User: The target is a PilZ domain-containing protein from unclassified Acidobacteriota.

Target sequence: MDDERRSDRRVGVNLSTRWRGVTGSHEGRIEDLSVNGCFVNTKGAADVGEIISLLIKRPSGQWLPLRGKVVSTQQLVGFSLSFSILDEKEQQSLRELVEIHA

Starting nanobody, numbered sequentially along the chain: QVKLEESGGGLVQAGGSLRLSCAASGSTSSIYMTGWFRQAPGKEREFVADIKWISGYGYYADSVKGRFTIYRDNYKNTVYLQMNSLKPEDTAVYYCNAISAGGASFYWGQGTQVTVSS

This is the structural model for those sequences.
């Protein structure tokens, strides 16, 4: 299959997430997603520059494990992540997830 | 359930080396990544390095690149952090953390103290 999508394409989603930062483990929703990052809607707090461990629940029910760096925060709403170091398998999983929601 | 046990911390002079170990036991087949974080007195816990179990691919915080190496023993469920050219600012409690994808879970060890004297 010829997938010509750009790595920076960002799509609207509504996927369950669990994440862990310095303040502990939290839950939330992924509200937008690209192969390079996402926005996490959550009650948990994180600071810009913080490295987050993240599990995104795929439509299949399987969890996609990632790490990301907080690049911006939106007070009382959540934060944006830039994904840290993606291997080829993670990149492919993200491309597929973005494609389903396109 | 996964249990993580850190060891190898201690007191060392600046410029010296230490190797930390993070031994995993229990249901270890679901572990995807293991990493190291550290917390200095009065500071928040910060990321140091991580490694993906299958690929062996490691990632490092900018402050430790070139000095620290994370690796996994192929025959053990143990992840190591080799710390070279240690500086006083590396003084912290070092914690290992594992991500289990199958159980949607995060696990922490108890921590090991590293003290770097000038």
């Amino acid at each position: 299959m010829d997938d010509e999508r750009r790595s920076d394409r960002r799509v609207g989603v509504n996927l369950s997430t669990r994440w862990r930062g310095v303040t502990g483990s939290h839950e939330g929703r992924i509200e937008d997603l690209s192969v390079n990052g996402c926005f996490v809607n959550t009650k948990g707090a994180a600071d810009v520059g913080e490295i987050i461990s993240l599990l995104i629940k795929r439509p299949s029910g399987q969890w996609l494990p990632l790490r990301g760096k907080v690049v911006s925060t939106q007070q009382l709403v959540g934060f944006s992540l830039s994904f840290s170091i993606l291997d080829e398998k993670e990149q492919q999983s993200l491309r597929e997830l973005v494609e389903i929601h396109a | 359930q996964v249990k993580l046990e850190e060891s190898g911390g201690g007191l060392v002079q600046a410029g010296g080396s230490l190797r930390l170990s993070c031994a995993a036991s229990g249901s270890t087949s679901s572990i995807y990544m293991t990493g190291w974080f550290r917390q200095a007195p009065g500071k928040e816990r910060e990321f140091v390095a991580d490694i993906k179990w299958i690929s062996g691919y490691g990632y490092y915080a900018d402050s430790v690149k070139g000095r620290f190496t994370i690796y996994r023993d192929n025959y053990k469920n143990t992840v190591y952090l080799q710390m070279n050219s240690l500086k006083p600012e590396d003084t912290a409690v070092y914690y290992c953390n594992a991500i289990s994808a199958g159980g949607a879970s995060f696990y922490w060890g108890q921590g090991t103290q590293v003290t770097v004297s000038s």

Model: All structures, and all judgments of whether binding improves, weakens or holds, are computed rather than measured.

User: What does I99L+F106Q do in the binder's CDR3 loop?

Model: It ranks far worse than its parent, the starting nanobody. There, Ile99 lies against the target's Ser53, Leu55 and Arg67, while Phe106 covers the target's Arg18, Trp19, Arg20, Ser53 and Leu55, all on strands. The new design cannot be placed reliably, so its contacts are unknown and either replacement could be responsible.

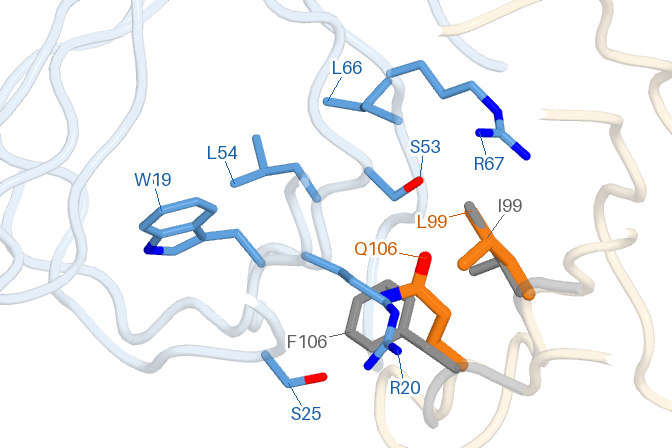
I99L+F106Q is overlaid on the parent's pose, with old side chains gray, new ones orange and target residues, including Trp19, Arg20 and Ser53, blue. Each close-up shows one of several predicted models, with close polar atoms joined by dashes; only those that persist from model to model count as bonds in the text.

User: And F106Q alone?

Model: This also ranks far worse, with no dependable binding position. Glutamine puts a flexible, polar amide where a flat ring meets the target's Leu55 and Arg18 to Arg20, which suggests that the ring anchors the binder.

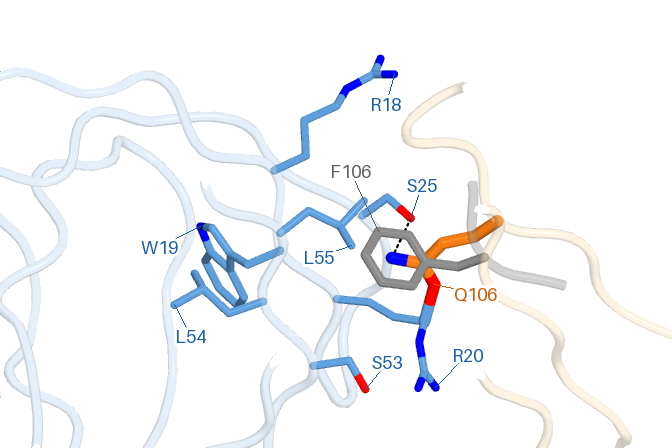
F106Q is shown with target Arg18, Trp19, Arg20 and Leu55.

User: What about G35L+F106L?

Model: The pair ranks far worse. The binder's Gly35, in CDR1, only grazes target Arg67 in the parent, and the new complex is too uncertain to read. Leucine may crowd position 35 or fail to match the flat ring at 106, despite being hydrophobic.

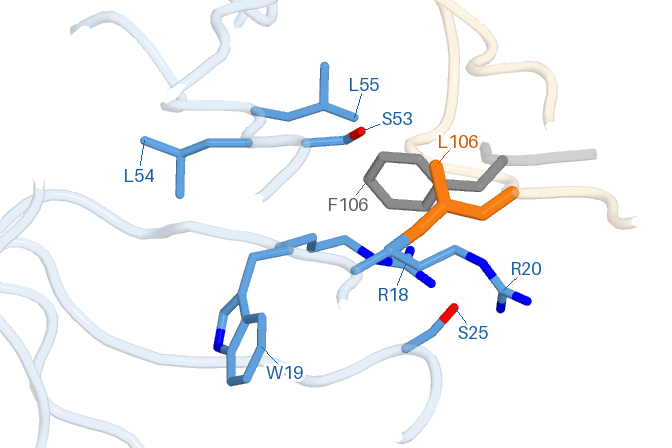
F106L appears beside target Trp19, Arg20 and Leu55.

User: How does A104G fare in CDR3?

Model: It ranks better and becomes the parent. Gly104 keeps the backbone hydrogen bond to target Arg18 but gives up alanine's contact with target Trp63, and binder Ile99 loses target Arg67. Lost contacts do not explain a gain, though glycine's flexibility may let the loop sit more comfortably.

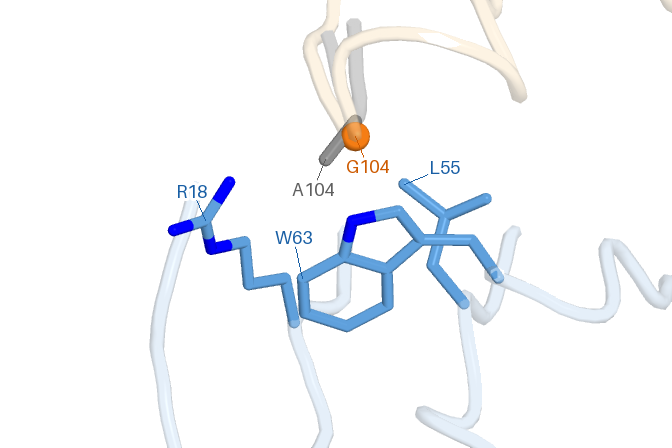
A104G is drawn with target Arg18, Leu55 and Trp63.

User: What happens with D50E+F106Y?

Model: The design ranks far worse. In the parent, Asp50 of CDR2 forms a salt bridge with target Arg67. Glutamate keeps that charge on a longer chain, and tyrosine merely adds a hydroxyl to the ring at 106, yet no trustworthy arrangement emerges to show what is disturbed.

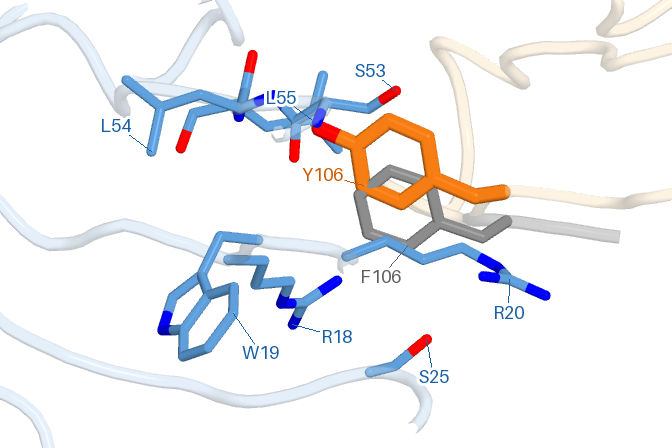
F106Y is shown among target Arg18, Arg20, Ser53 and Leu55.

User: And Y59N, in CDR2?

Model: That one ranks worse. The binder's Tyr59 rests against target Arg67 and Ile85, whereas asparagine hardly reaches Ile85. The shorter, polar side chain probably leaves this hydrophobic loop residue less covered.

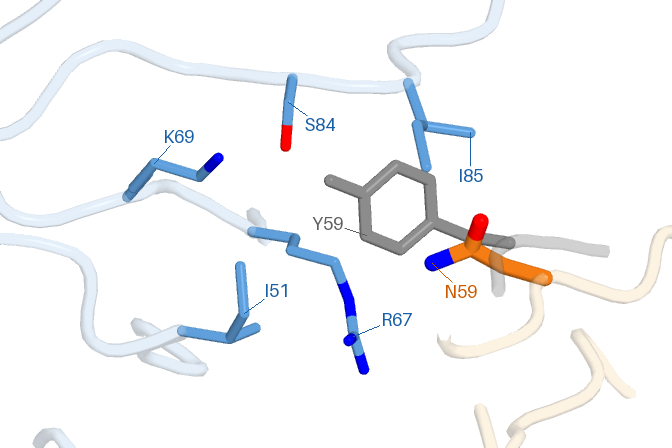
Y59N appears with target Ile51, Arg67 and Ile85.

User: What does Y32W+F106V give?

Model: It ranks far worse, and the binder's placement is uncertain. The parent's Tyr32, in CDR1, touches target Pro65 and hydrogen-bonds to Glu90 on a target helix. Tryptophan lacks that hydroxyl, and valine offers much less surface than Phe106, so both may contribute.

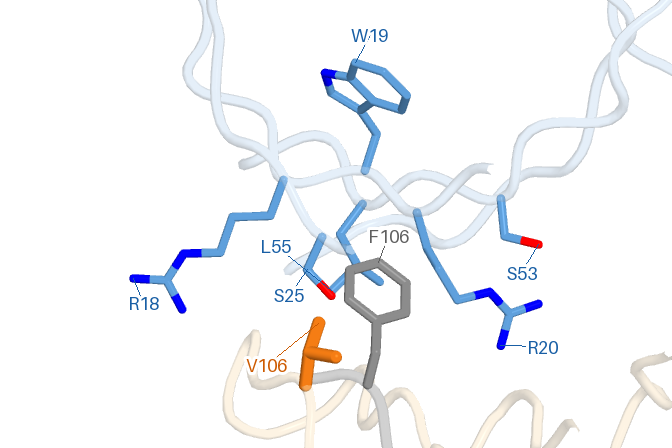
F106V is drawn beside target Trp19, Arg20 and Leu55.

User: How about Y32I+I99F?

Model: This design ranks worse. Ile32 meets target Leu55 and Pro65 but cannot hydrogen-bond to Glu90, while Phe99 keeps target Leu55 and trades Ser53 for Trp63.

Elsewhere, binder Phe37 gains target Gly21, and binder Asp50 bonds to target Arg20 and Ser53. However, the binder's Lys52, Tyr59 and Ala101 lose their links to target Asp87, Ile85 and Pro65, respectively. The losses seem to outweigh the gains.

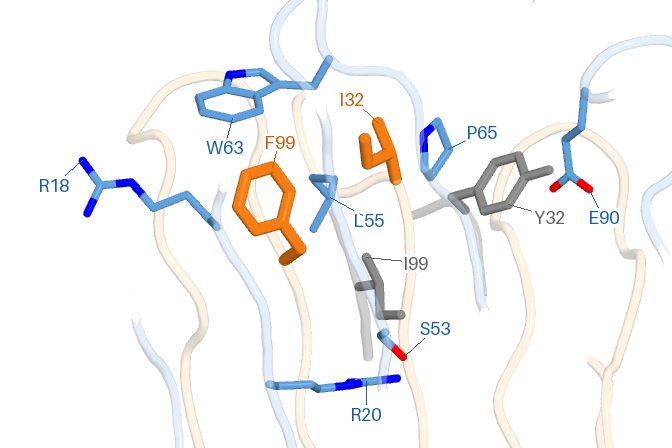
Y32I+I99F is shown with target Leu55, Trp63, Pro65 and Glu90.

User: And Y32Q+G102V?

Model: It too ranks worse. Gln32 stays against target Pro65 but, although polar, misses the hydrogen bond to Glu90. In CDR3, Gly102 brushes target Trp63, whereas Val102 finds no consistent partner, and neighboring Ala101 loses Pro65. Both this design and the Ile32 design drop the Glu90 bond, a plausible but unproven cause.

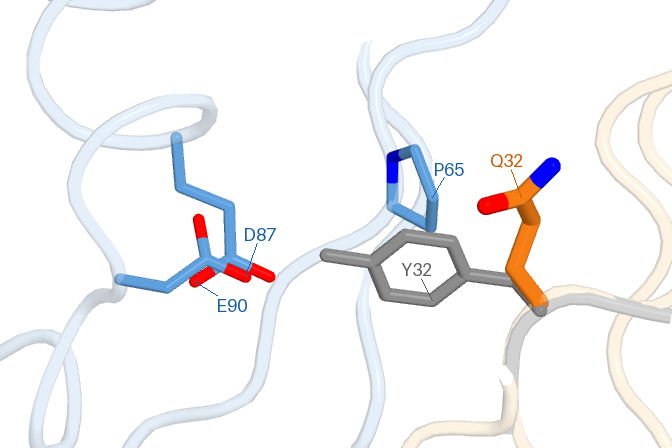
Y32Q appears near target Pro65, Asp87 and Glu90.

User: What comes of A101V+G103R in CDR3?

Model: The pair ranks far better and is carried forward as the parent. Val101 touches target Pro65 as alanine does, and Arg103, like glycine, only skims target Arg18 and Trp63. The new contacts arise elsewhere: binder Phe37 meets target Val22, binder Asp50 forms a salt bridge with target Arg20, and binder Phe106 reaches target Ser25. A less flexible loop may seat the whole interface better, but neither replacement can be credited alone.

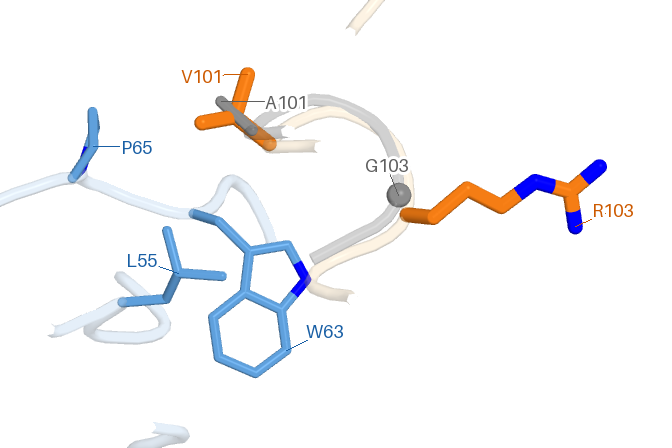
A101V+G103R is drawn with target Leu55, Trp63 and Pro65.

User: How does M33E+K52R compare?

Model: It ranks about the same, so the parent stays. In CDR1, Met33 leans on target Arg67, whereas Glu33 forms salt bridges with Arg20 and Arg67 and hydrogen-bonds to Ser53. In CDR2, Arg52 keeps lysine's bridges to target Asp87 and Glu90, but loses the hydrogen bond to Ile85's backbone and holds positive charge near Arg67. Binder Val101 gains target Trp63, while binder Asp50 loses target Arg20. These effects may cancel.

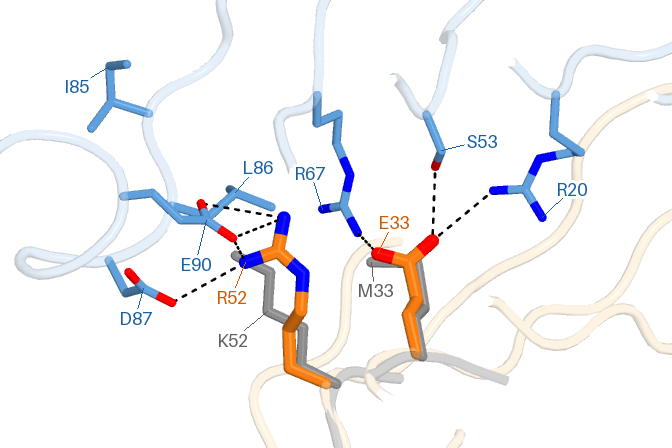
M33E+K52R is shown with target Arg20, Arg67, Asp87 and Glu90.

User: What about N97M+F106H?

Model: That ranks far worse, with no reliable model of the complex. The parent's Asn97, in CDR3, lies against target Arg20 and hydrogen-bonds to it. Methionine is poorly suited to that bond, and histidine is smaller and more polar than Phe106, so both could weaken the predicted hold on Arg20.

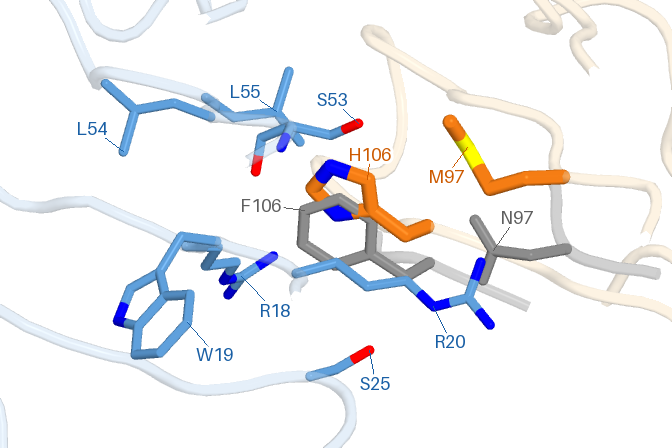
N97M+F106H appears with target Arg18, Trp19 and Arg20.

User: And Y57W+F106A?

Model: Again the design ranks far worse. Trp57, in CDR2, retains tyrosine's contact with target Ile85. Ala106 keeps only a faint touch on target Ser25, abandoning Arg18, Trp19, Arg20 and Leu55, although binder Ile99 now reaches Arg20. The missing ring is the likelier cause.

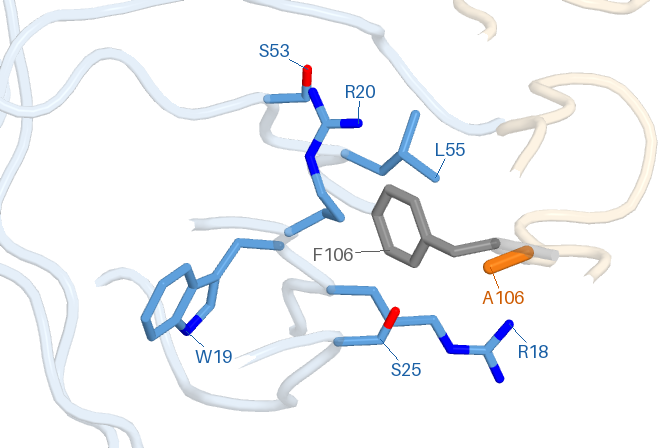
F106A is drawn beside target Arg20, Ser25 and Leu55.

User: What does F106Y do by itself?

Model: It ranks far worse. Tyr106 keeps the contacts with target Arg18, Trp19, Arg20 and Leu55, loses Ser25, and adds hydrogen bonds to the target backbone at Arg18 and Ser53. These contacts do not explain so large a drop. Perhaps burying the hydroxyl costs more than its bonds repay.

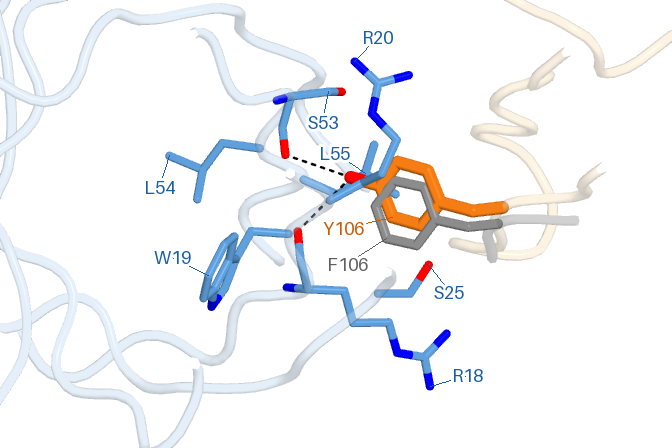
F106Y appears among target Arg18, Trp19, Ser25 and Ser53.

User: How does S105P fare in CDR3?

Model: This replacement ranks far worse. Ser105 lightly touches target Arg18 and Leu55, while Pro105 has no stable contact and the binder shifts. Its Tyr32 gains target Leu55 and Trp63, and its Met33 gains Ser53. However, the hydrogen bonds from Tyr32 to target Glu90 and from Gly104 to target Arg18 disappear, as does Val101's contact with target Pro65. Proline's constrained backbone probably reshapes the loop.

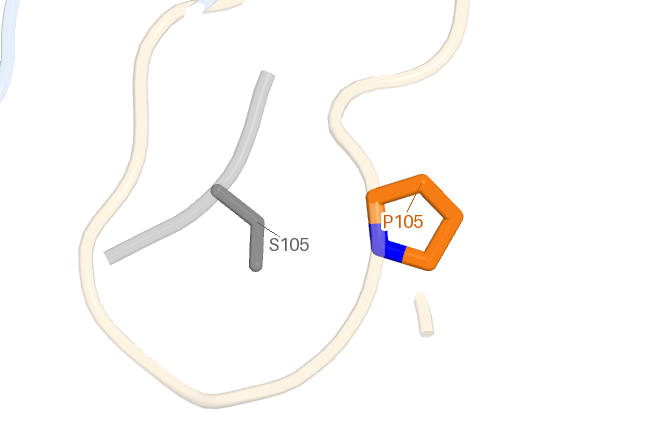
S105P is shown with the parent overlaid on the new pose and no target residue close enough to draw.

User: And N97F+I99V?

Model: The combination ranks worse. Phe97 still touches target Arg20 but lacks asparagine's hydrogen bond, and Val99 keeps target Leu55. Binder Phe47 gains target Ile51, and binder Phe106 exchanges target Ser25 for Ser53, while the binder's Asp50 and Trp108 lose target Arg20 and Gly24, respectively. Depriving Arg20 of polar partners may account for the decline.

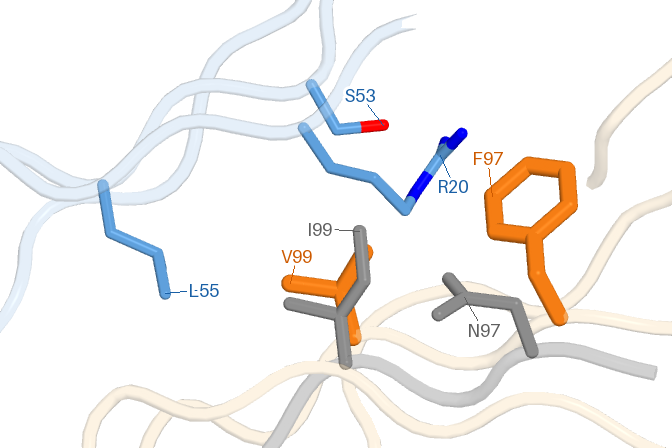
N97F+I99V is drawn with target Arg20, Ser53 and Leu55.

User: What does F106Q do on the current parent?

Model: Here too it ranks far worse. Of the ring's target contacts, Gln106 retains only Arg20. Binder Phe47 gains target Ile51, but the binder's Phe37, Asp50 and Trp108 lose target Val22, Arg20 and Gly24, respectively. The ring appears to support contacts beyond its own.

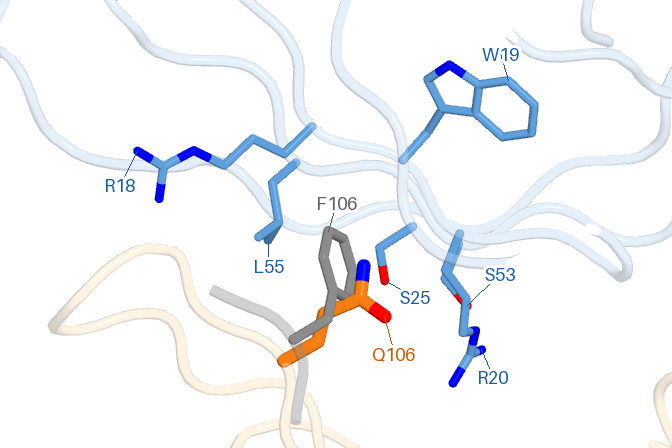
F106Q appears beside target Arg18, Arg20, Ser25 and Leu55.

User: How about M33E+I99M?

Model: It ranks better and becomes the parent. Glu33 again turns methionine's contact with target Arg67 into salt bridges with Arg20 and Arg67, plus a hydrogen bond to Ser53. Where Ile99 touches just target Leu55, the longer, flexible Met99 also reaches Ser53 and Pro65.

Binder Val101 gains target Trp63, binder Phe106 trades target Ser25 for Ser53, and binder Asp50 loses its bridge to target Arg67. Since M33E+K52R ranks level with the same parent, Glu33's companion seems to matter, but neither replacement is tested alone.

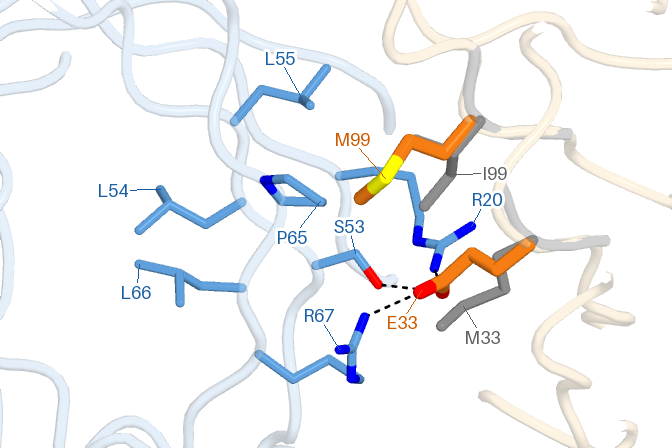
M33E+I99M is shown with target Arg20, Ser53, Leu55, Pro65 and Arg67.

User: And S105E?

Model: The ranking is essentially unchanged, and the parent is kept. Like serine, Glu105 only brushes target Arg18 and Leu55. It forms no salt bridge, so an opposite charge nearby seems insufficient by itself.

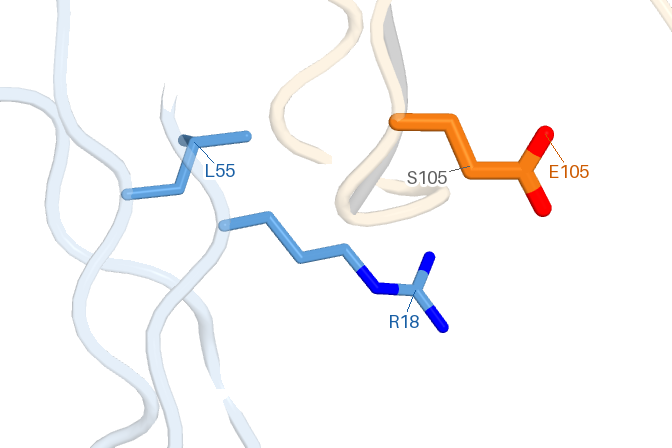
S105E is drawn with target Arg18 and Leu55.

User: Which design is best overall?

Model: The one carrying M33E+I99M+A101V+G103R+A104G, which ranks far better than the start and has a confidently predicted interface.

Its sequence: QVKLEESGGGLVQAGGSLRLSCAASGSTSSIYETGWFRQAPGKEREFVADIKWISGYGYYADSVKGRFTIYRDNYKNTVYLQMNSLKPEDTAVYYCNAMSVGRGSFYWGQGTQVTVSS

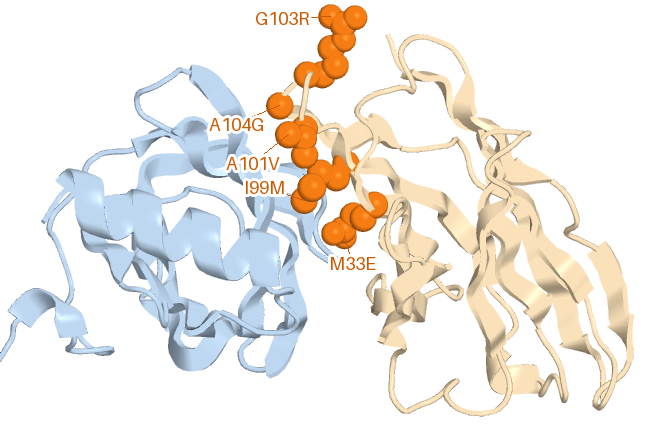
The whole final complex shows the target in pale blue and the binder in pale orange, with side chains that differ from the start as orange spheres.

User: What does this target want from a binder?

Model: Above all, the predictions favor phenylalanine at binder position 106, against the target strands bearing Arg18 to Arg20, Ser53 and Leu55. Nearby, they favor hydrophobic Met99 and Val101 over target Leu55, Trp63 and Pro65, and a small Gly104 bonding through its backbone to target Arg18. Of the retained replacements, only Gly104 is shown to help alone.

The target's charges call for polar binder partners: acidic Glu33 for Arg20 and Arg67, Asn97 for Arg20, basic Lys52 for Asp87 and Glu90, and Tyr32 for Glu90. Aromatic side chains complete the surface, with binder Tyr57 and Tyr59 covering target Ile85, and framework Phe37 and Trp108 meeting target Arg20.

The predictions disfavor replacing Phe106, even with tyrosine, putting proline at 105 or shortening Tyr59 to asparagine. Paired replacements also suggest avoiding side chains that give up the hydrogen bonds of Tyr32 and Asn97.